The target is a bacterial mRNA interferase toxin of the RelE/StbE family, part of a type II toxin-antitoxin system. Its site spans helices, neighbouring strands and a loop, and mixes hydrophobic surface with basic and acidic side chains. The binder is an antibody Fv.

Target sequence: MKFYRSNKFKKSYKKRILFNKNLEEQVDERIIRFSENPADPLLKDHALKGKLAGLRSFSITGDIRIVYKKESDLIILYDIGSHNQVYK

Starting design: VH: QVQLVQSGAEVKKPGSSVKVSCKASGGGFDFYAIHWVRQAPGQGLEWMGGISLIFGTTDYNQRFKGRVTITADESTSTAYMELSSLRSEDTAVYYCARTKDLLVPLIVLAYWGQGTLVTVSS VL: DIVMTQTPLSLSVTPGQPASISCRSSQSLDLLDGYSSLHWYLQKPGQSPQLLIYFSSSRASGVPDRFSGSGSGTDFTLKISRVEAEDVGVYYCMQSSENSATFGQGTKLEIK

The predicted pose of the binder on its target:
Amino acid sequence: MKFYRSNKFKKSYKKRILFNKNLEEQVDERIIRFSENPADPLLKDHALKGKLAGLRSFSITGDIRIVYKKESDLIILYDIGSHNQVYK
Amino acid sequence: QVQLVQSGAEVKKPGSSVKVSCKASGGGFDFYAIHWVRQAPGQGLEWMGGISLIFGTTDYNQRFKGRVTITADESTSTAYMELSSLRSEDTAVYYCARTKDLLVPLIVLAYWGQGTLVTVSS
Amino acid sequence: DIVMTQTPLSLSVTPGQPASISCRSSQSLDLLDGYSSLHWYLQKPGQSPQLLIYFSSSRASGVPDRFSGSGSGTDFTLKISRVEAEDVGVYYCMQSSENSATFGQGTKLEIK
């Protein structure tokens, strides 16, 4: 399983995550958890609907999530942030 | 604890190649990038390149253009740096270092190997 | 290419006194307000480098609070509030991106 960071993901990470040490650690833990078992109930991984159809998300915290697309063995990271930030 | 253990010192002739290994322990090898930094005797630090297995990428300092090859073996948690067409000015201590975070789009080197002296002499 | 310039190149300090090391980049290293892609390392005699400060002002794990980093744009400073004998070594600043890094020339700190 390989990951690719979109330009939007990189910008969102710098803006929303990079400066919060606890959140950075939670992101790292959740990426590792996702890589080992995407079906882990803690991740609450699910398909998105509407204009985000074809994308999925999984949880970092109660409010922070990653939006991604799976293409074969590649995980394309689209965005990271709160519910209101990523679903707009 | 994250530990990086490098292969032993080497003496090489000009025009040959050297391959230095860096074995990681303490977990996270598949997720964190490994970078290589060298230091000539009495000189400063010079970044050579790095490999990120989670992204499937390898990046090189253009100053080494085509002479450096960085690889990794996930099954042994070991990174390798090969420097070809060796010259006397390649005499240096070669360090491997691991990044602090896995998704950060910036290189920050938090864990360092002990260094490997490579001596190039005729 | 980004050029990193440190001053001074050598510094001799009486124990207990403060020390200050400057690092200047040829381009702005700013990410967001209060954060920059500028990091500080210490190489003690006979040892590998160790991370001291990242993102201009964040102390790495286990680094004493007498070490502080500051600066933005192109001008950065590492300060040691009270130099101790164990602080001897060479200090390097480093700028980085996701696929490149450049070190300053280093500043040798010695005890007077």
């Amino acid at each position: 399983m390989k990951f690719y960071r979109s330009n939007k993901f990189k910008k969102s990470y710098k803006k929303r995550i990079l400066f919060n040490k606890n959140l950075e650690e939670q992101v790292d833990e959740r990426i590792i958890r996702f890589s080992e078992n995407p079906a882990d109930p803690l991740l609450k991984d699910h398909a998105l609907k509407g204009k985000l159809a074809g994308l999925r998300s999984f949880s970092i915290t109660g409010d922070i999530r990653i939006v991604y697309k799976k293409e074969s063995d590649l995980i394309i990271l689209y965005d990271i942030g709160s519910h209101n930030q990523v679903y707009k | 604890q994250v530990q990086l253990v490098q292969s032993g010192a080497e003496v090489k002739k000009p025009g040959s190649s050297v391959k230095v290994s860096c074995k990681a322990s303490g977990g996270g090898f598949d997720f964190y990038a490994i970078h290589w930094v060298r230091q000539a005797p009495g000189q400063g630090l010079e970044w050579m390149g790095g490999i990120s297995l989670i992204f499937g990428t390898t990046d090189y300092n253009q100053r080494f253009k085509g002479r450096v090859t960085i690889t990794a073996d996930e099954s042994t948690s070991t990174a390798y740096m090969e420097l070809s067409s060796l010259r006397s000015e390649d005499t240096a201590v070669y360090y491997c270092a691991r990044t602090k975070d896995l998704l950060v789009p910036l290189i920050v080197l938090a864990y360092w190997g002990q260094g490997t002296l490579v001596t190039v002499s005729s | 290419d980004i050029v990193m310039t440190q001053t001074p190149l050598s510094l001799s300090v009486t124990p207990g006194q403060p020390a200050s090391i400057s690092c200047r980049s040829s381009q702005s290293l700013d990410l967001l307000d209060g954060y920059s892609s500028l990091h500080w390392y210490l190489q003690k005699p006979g040892q590998s480098p160790q991370l001291l400060i990242y993102f201009s002002s964040s102390r790495a794990s286990g680094v004493p609070d007498r070490f502080s980093g500051s600066g933005s744009g192109t001008d950065f400073t590492l300060k040691i509030s009270r130099v101790e004998a164990e602080d001897v070594g060479v200090y390097y600043c480093m700028q980085s991106s996701e696929n490149s890094a450049t070190f300053g020339q280093g500043t040798k700190l010695e005890i007077k």

On the target, the helices contribute residues such as F9, K10, Y13, E24, D28, I31 and I32, the strands add F3, R5 and L77, and the loop supplies L18 and F19. Binder residues always carry VH or VL and are numbered sequentially along each chain, not by an antibody scheme. Every structure and binding effect described here is predicted by computation rather than measured. Each variant is made from, and compared with, the best design so far, initially the starting design.

VH L102->Y changes a CDR-H3 leucine that rests against the target's D28 and I31. The change is predicted to weaken binding greatly and is set aside. No reliable pose emerges, so the new contacts are unknown, but the tyrosine ring may be too large for the space beside this helix.

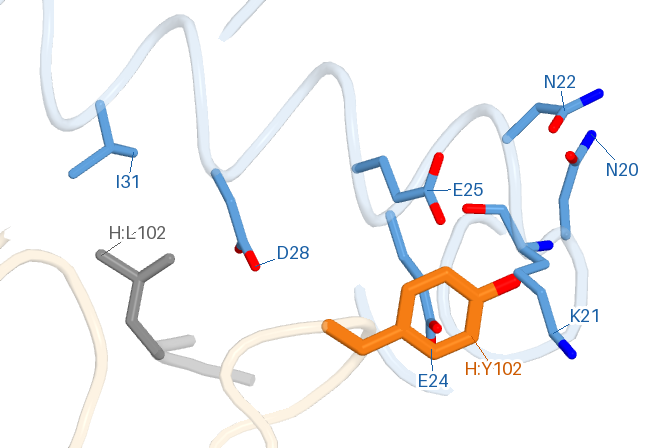
VH L102->Y is laid onto the earlier pose near target E24, D28 and I31, with the old side chain gray, the new one orange and target residues blue. Here and below, any dashes link polar atoms that lie close in one sampled model; some don't hold up in repeat predictions, and the text doesn't count them.

VH F55->K replaces a CDR-H2 phenylalanine that lies against F3 and R5 on a target strand. This form is predicted to grip the target far less tightly, and its placement is uncertain. Lysine probably gives up aromatic packing while bringing a positive charge toward that of R5.

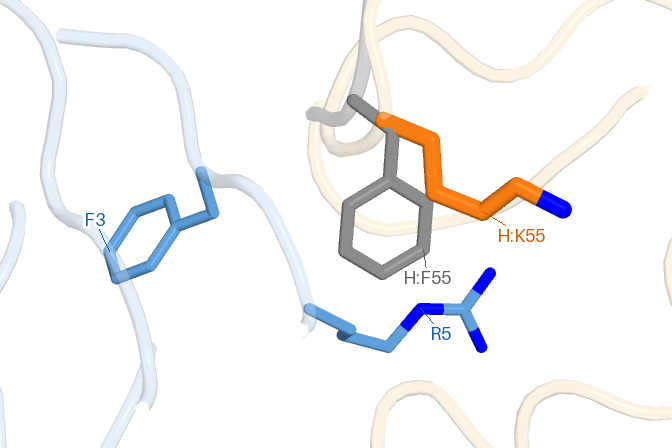
VH F55->K is laid onto the earlier pose beside target F3 and R5.

VL E98->V alters the CDR-L3 glutamate that forms salt bridges with the target's R5 and K10. In this variant, the modelled interaction is severely weakened. There is no dependable structure to inspect, but valine cannot pair with either basic residue, which is the likely cost.

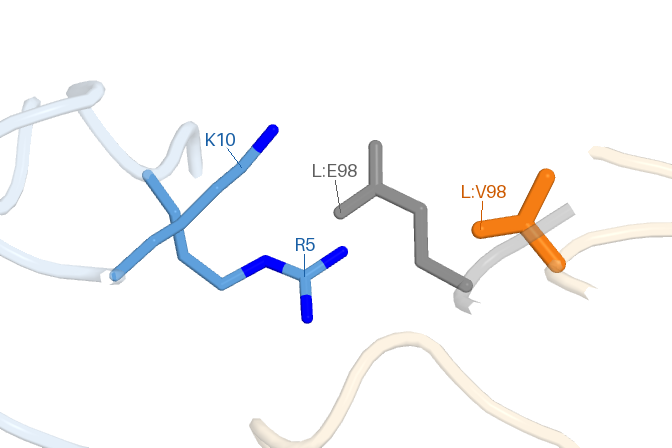
VL E98->V is shown with target R5 and K10.

VH L103->F + VL Y35->F changes both chains. The CDR-H3 leucine sits among the target's F9, Y13, V27, I31 and L77, with a backbone hydrogen bond to R5, and the CDR-L1 tyrosine touches F19. Once these changes are made, the predicted interaction is badly undermined, with no trustworthy pose. A rigid ring may overfill the leucine's hydrophobic pocket, although this variant cannot separate the two changes.

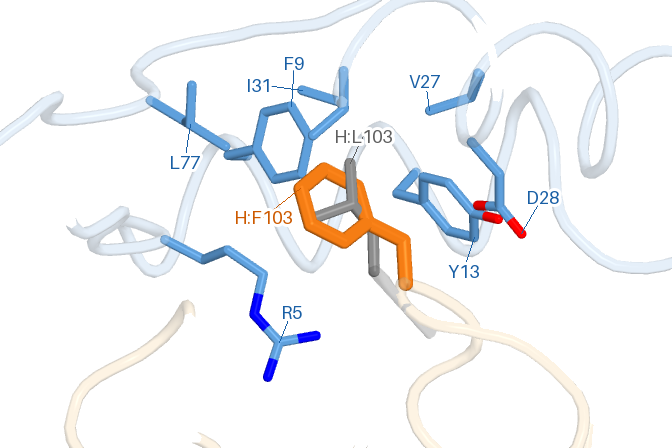
VH L103->F is shown among target F9, Y13, V27, I31 and L77.

VL Y35->F + VL E98->D removes the hydroxyl from the ring on the target's F19 and shortens the acid that bridges R5 and K10. The pair has essentially no effect on predicted binding and is not carried forward. VL F35 still touches F19, while VL D98 keeps only the bridge to K10, and the backbone of VH L102 gains a hydrogen bond to D28. Retaining a ring and a negative charge seems sufficient here. That also makes VH L103->F the likelier culprit in the previous variant.

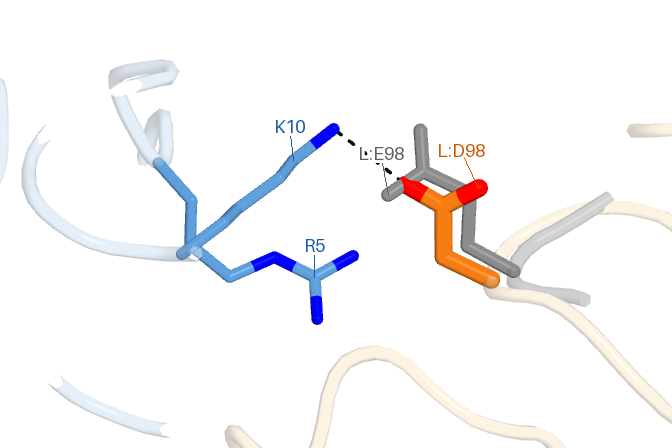
VL E98->D is shown with target R5 and K10.

VH Y32->F + VH L103->I changes a CDR-H1 tyrosine that only grazes the target's D28, along with the leucine in the hydrophobic pocket. This form is expected to grip the target less tightly. Its pose is unresolved, and neither change is isolated. Isoleucine branches closer to the backbone than leucine and may fit the pocket poorly, but the lost hydroxyl could also matter.

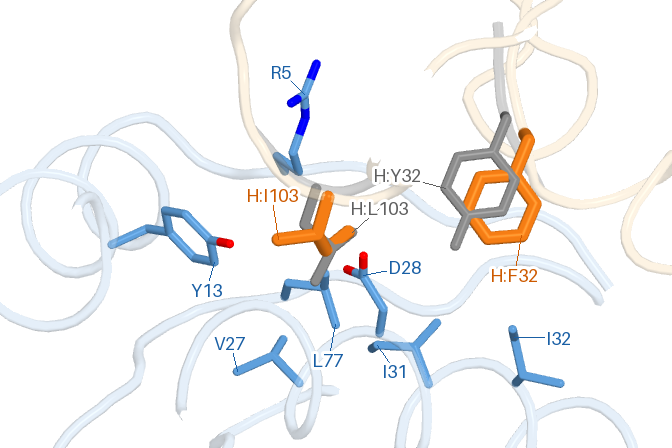
VH Y32->F + VH L103->I is shown with target Y13, V27, D28, I31 and L77.

VH V104->I enlarges a CDR-H3 valine that touches the target's Y13 and L18 and hydrogen-bonds to R5 through its backbone. In this variant, the computed interaction is preserved, so the starting design stays in place. Isoleucine makes the same contacts, and its extra carbon appears to add nothing useful.

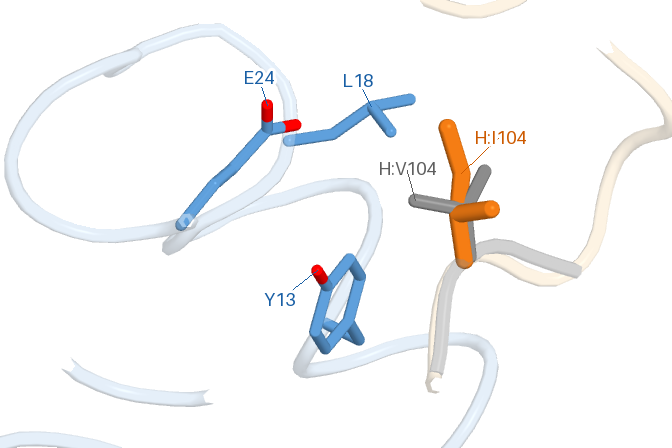
VH V104->I is shown near target Y13, L18 and E24.

VH F31->N replaces a CDR-H1 ring that leans on the target's helical I32 and S35. Once the change is made, the modelled interaction is strongly undermined, and the binder cannot be placed with confidence. A small polar amide probably cannot cover I32 as the phenylalanine does.

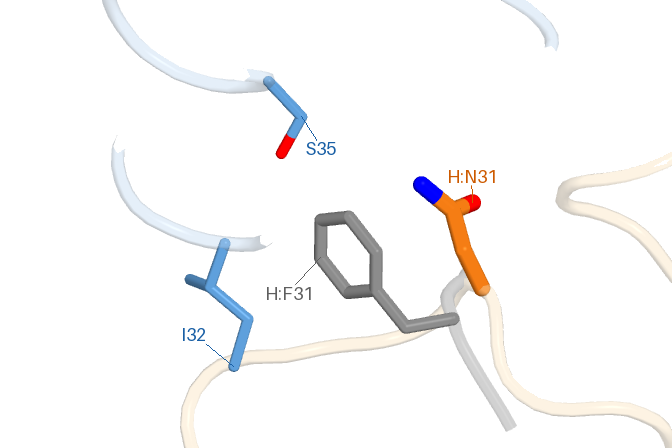
VH F31->N is shown beside target I32 and S35.

VH F55->L puts an aliphatic side chain in place of the ring against the target's F3 and R5. It sharply weakens predicted binding and leaves no reliable pose. Since leucine is uncharged, repulsion cannot be the whole explanation at this position. The size or flat face of the ring seems to matter.

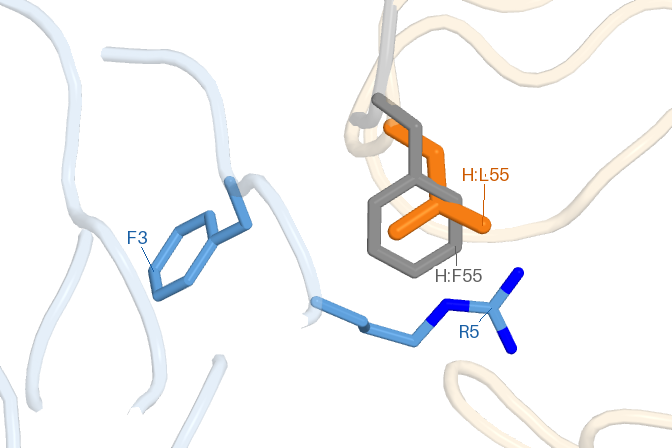
VH F55->L is shown beside target F3 and R5.

VH F31->I + VH F55->L replaces both the ring on the target's I32 and S35 and the ring on F3 and R5. This form is predicted to hold the target far less tightly, with no settled arrangement. VH F55->L alone already causes a large loss, so the result says little about isoleucine at VH position 31.

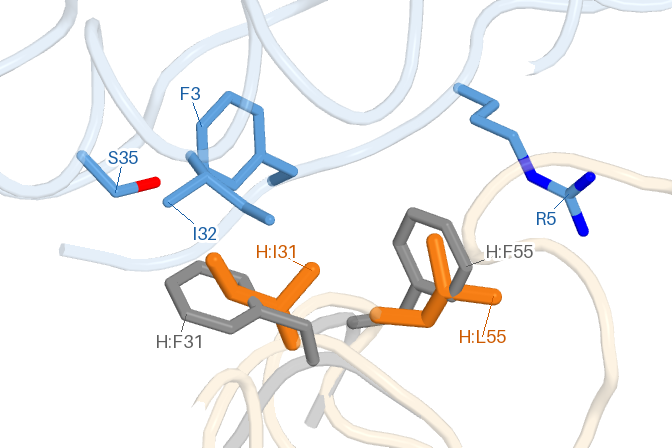
VH F31->I + VH F55->L is shown with target F3, R5, I32 and S35.

VH Y32->N shrinks the tyrosine that brushes the target's D28. In this variant, the predicted interaction is about as strong as before, and the change is not kept. The asparagine makes no steady contact, which suggests that the tyrosine contributes little in this design. The binder also adopts a different pose, however, so that reading is tentative.

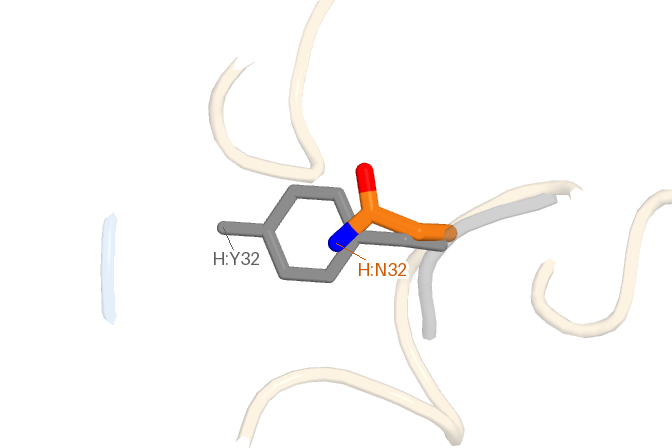
VH Y32->N is shown with the old binder laid onto the new pose and no target residue close enough to draw.

VH I54->E + VL E98->L adds an acid in one place and removes one in another. The CDR-H2 isoleucine touches the target's F3 and shares a backbone-to-backbone hydrogen bond with it, while VL E98 pairs with R5 and K10. Once both changes are made, the computed interaction is heavily undermined and the pose is uncertain. Lost salt bridges could account for this, as with VL E98->V, though a charge against F3 may add to the cost.

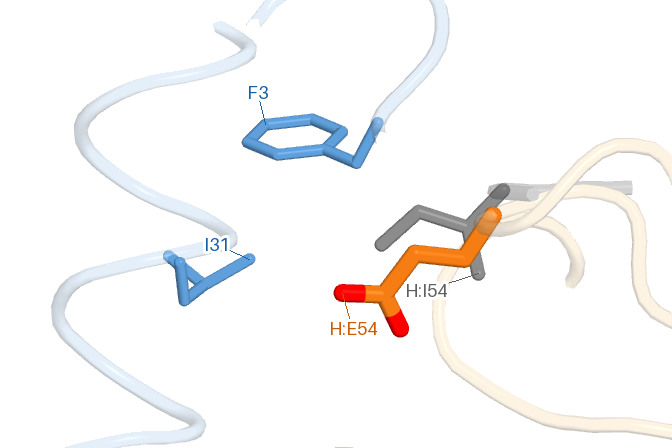
VH I54->E is laid onto the earlier pose near target F3 and I31.

VL R59->E reverses the charge of a CDR-L2 residue that has no steady contact with the target. It has no appreciable effect on predicted binding and is not retained. The glutamate finds no partner either, so the position is probably too remote for its charge to count.

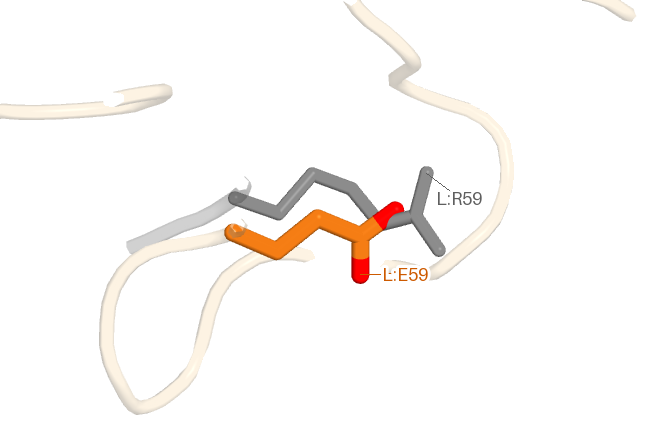
VL R59->E is shown with no target residue close enough to draw.

VH D101->S changes a CDR-H3 aspartate that lies near the target's acidic E24 and D28. This form is predicted to grip the target far more tightly and becomes the best design so far. The serine rests against E24 and hydrogen-bonds to it, and the backbone of VH L102 gains a hydrogen bond to D28. The likely reason is that a hydrogen bond donor replaces a repelling charge, letting the loop settle against the acidic face of the helix.

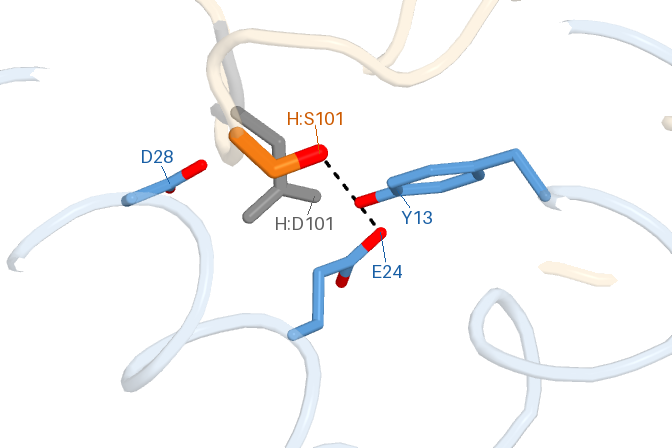
VH D101->S is shown with target Y13, E24 and D28.

VH D30->S + VH V104->S is made with VH S101 in place. The CDR-H1 aspartate has no steady target contact, while the valine touches Y13 and L18. In this variant, the modelled interaction is strengthened, and both changes are carried forward. VH S30 still has no steady partner. VH S104 keeps the backbone bond to R5 but loses the valine's packing, and VH P105 now meets Y13. The loop may seat differently, or removing another acid may help, but the contacts do not clearly explain the gain and neither change can be credited alone.

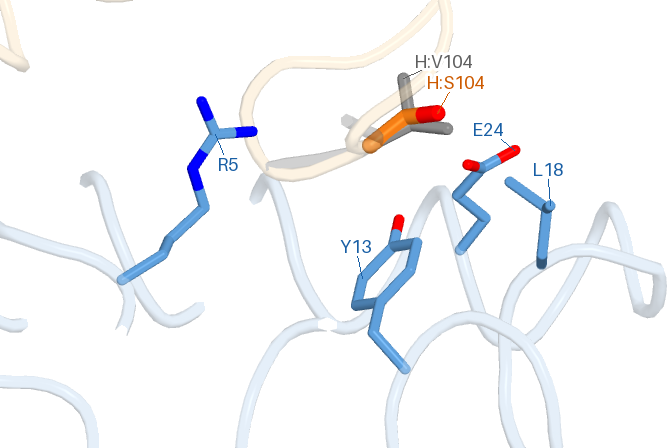
VH V104->S is shown with target R5, Y13, L18 and E24.

VH F55->T puts a small, branched polar residue where the ring meets the target's F3 and R5. Once it is made, the predicted interaction is undermined, so the phenylalanine stays. Threonine scarcely reaches F3. Elsewhere, VH L103 comes to rest against R5 and VH P105 loses contact with K10. As with lysine and leucine, the loss of broad aromatic packing is the likely cause.

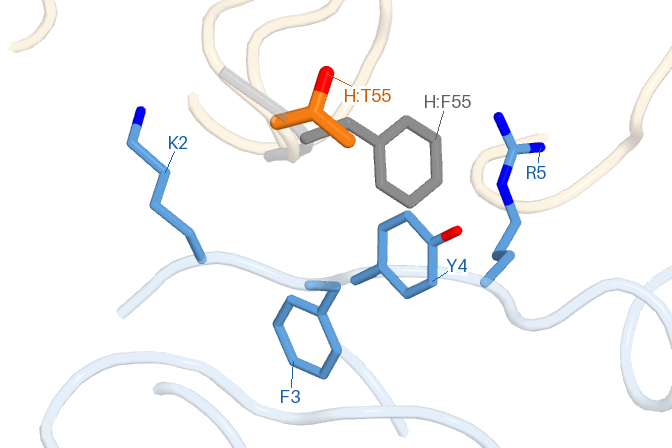
VH F55->T is shown beside target K2, F3, Y4 and R5.

VH L102->I changes the leucine that now touches the target's D28, I31 and I32 and bonds to D28 through its backbone. The change improves predicted binding and is kept. Isoleucine has the same partners, so the contacts alone do not explain the result. Its branching may steady the loop or fit the helix more snugly, without the bulk of tyrosine.

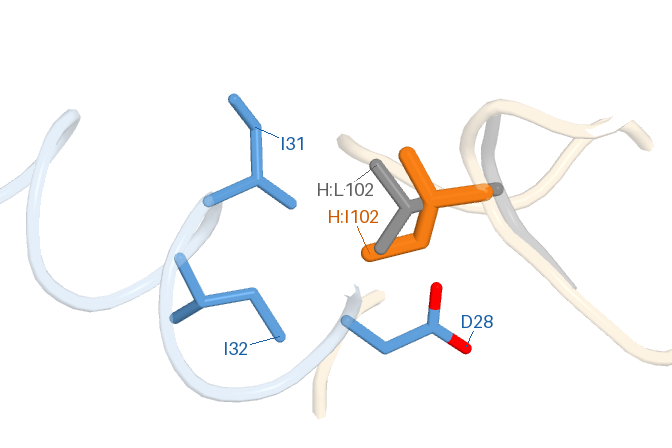
VH L102->I is shown against target D28, I31 and I32.

The best design overall carries VH D30->S + VH D101->S + VH L102->I + VH V104->S. It is predicted to bind far better than the starting design, and its interface is modelled with confidence.

Final design: VH: QVQLVQSGAEVKKPGSSVKVSCKASGGGFSFYAIHWVRQAPGQGLEWMGGISLIFGTTDYNQRFKGRVTITADESTSTAYMELSSLRSEDTAVYYCARTKSILSPLIVLAYWGQGTLVTVSS VL: DIVMTQTPLSLSVTPGQPASISCRSSQSLDLLDGYSSLHWYLQKPGQSPQLLIYFSSSRASGVPDRFSGSGSGTDFTLKISRVEAEDVGVYYCMQSSENSATFGQGTKLEIK

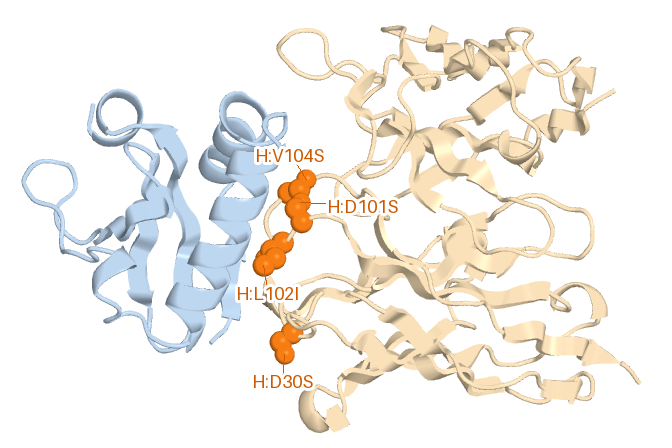
The whole final complex is shown with the target pale blue, the binder pale orange and the side chains that differ from the start as orange spheres.

Against this target, the predictions favor an interface centred on CDR-H3. Leucine at VH 103 occupies the pocket formed by the target's F9, Y13, V27, I31 and L77, and isoleucine at VH 102 lies along D28, I31 and I32. Beside the acidic E24, they favor a small neutral hydrogen bond donor at VH 101, with VH K100 supplying a salt bridge. VH 104 binds R5 through its backbone and accepts valine, isoleucine or serine, with serine favored when it accompanies serine at VH 30.

Around that core, the predictions favor aromatic rings at VH 55, against the target's F3 and R5, and at VH 31, against I32 and S35. They also favor an acid at VL 98 facing R5 and K10. VH I54 pairs with the target strand at F3, while VL L31, VL Y35 and VL F55 cover the hydrophobic loop at L18 and F19.

The predictions argue against a negative charge beside the target's E24 and D28, a bulky ring at VH 102, a small polar residue at VH 31, a nonaromatic residue at VH 55 and a hydrophobic one at VL 98. On the less direct evidence of paired changes, they also favor leaving the shape of VH L103 as it is.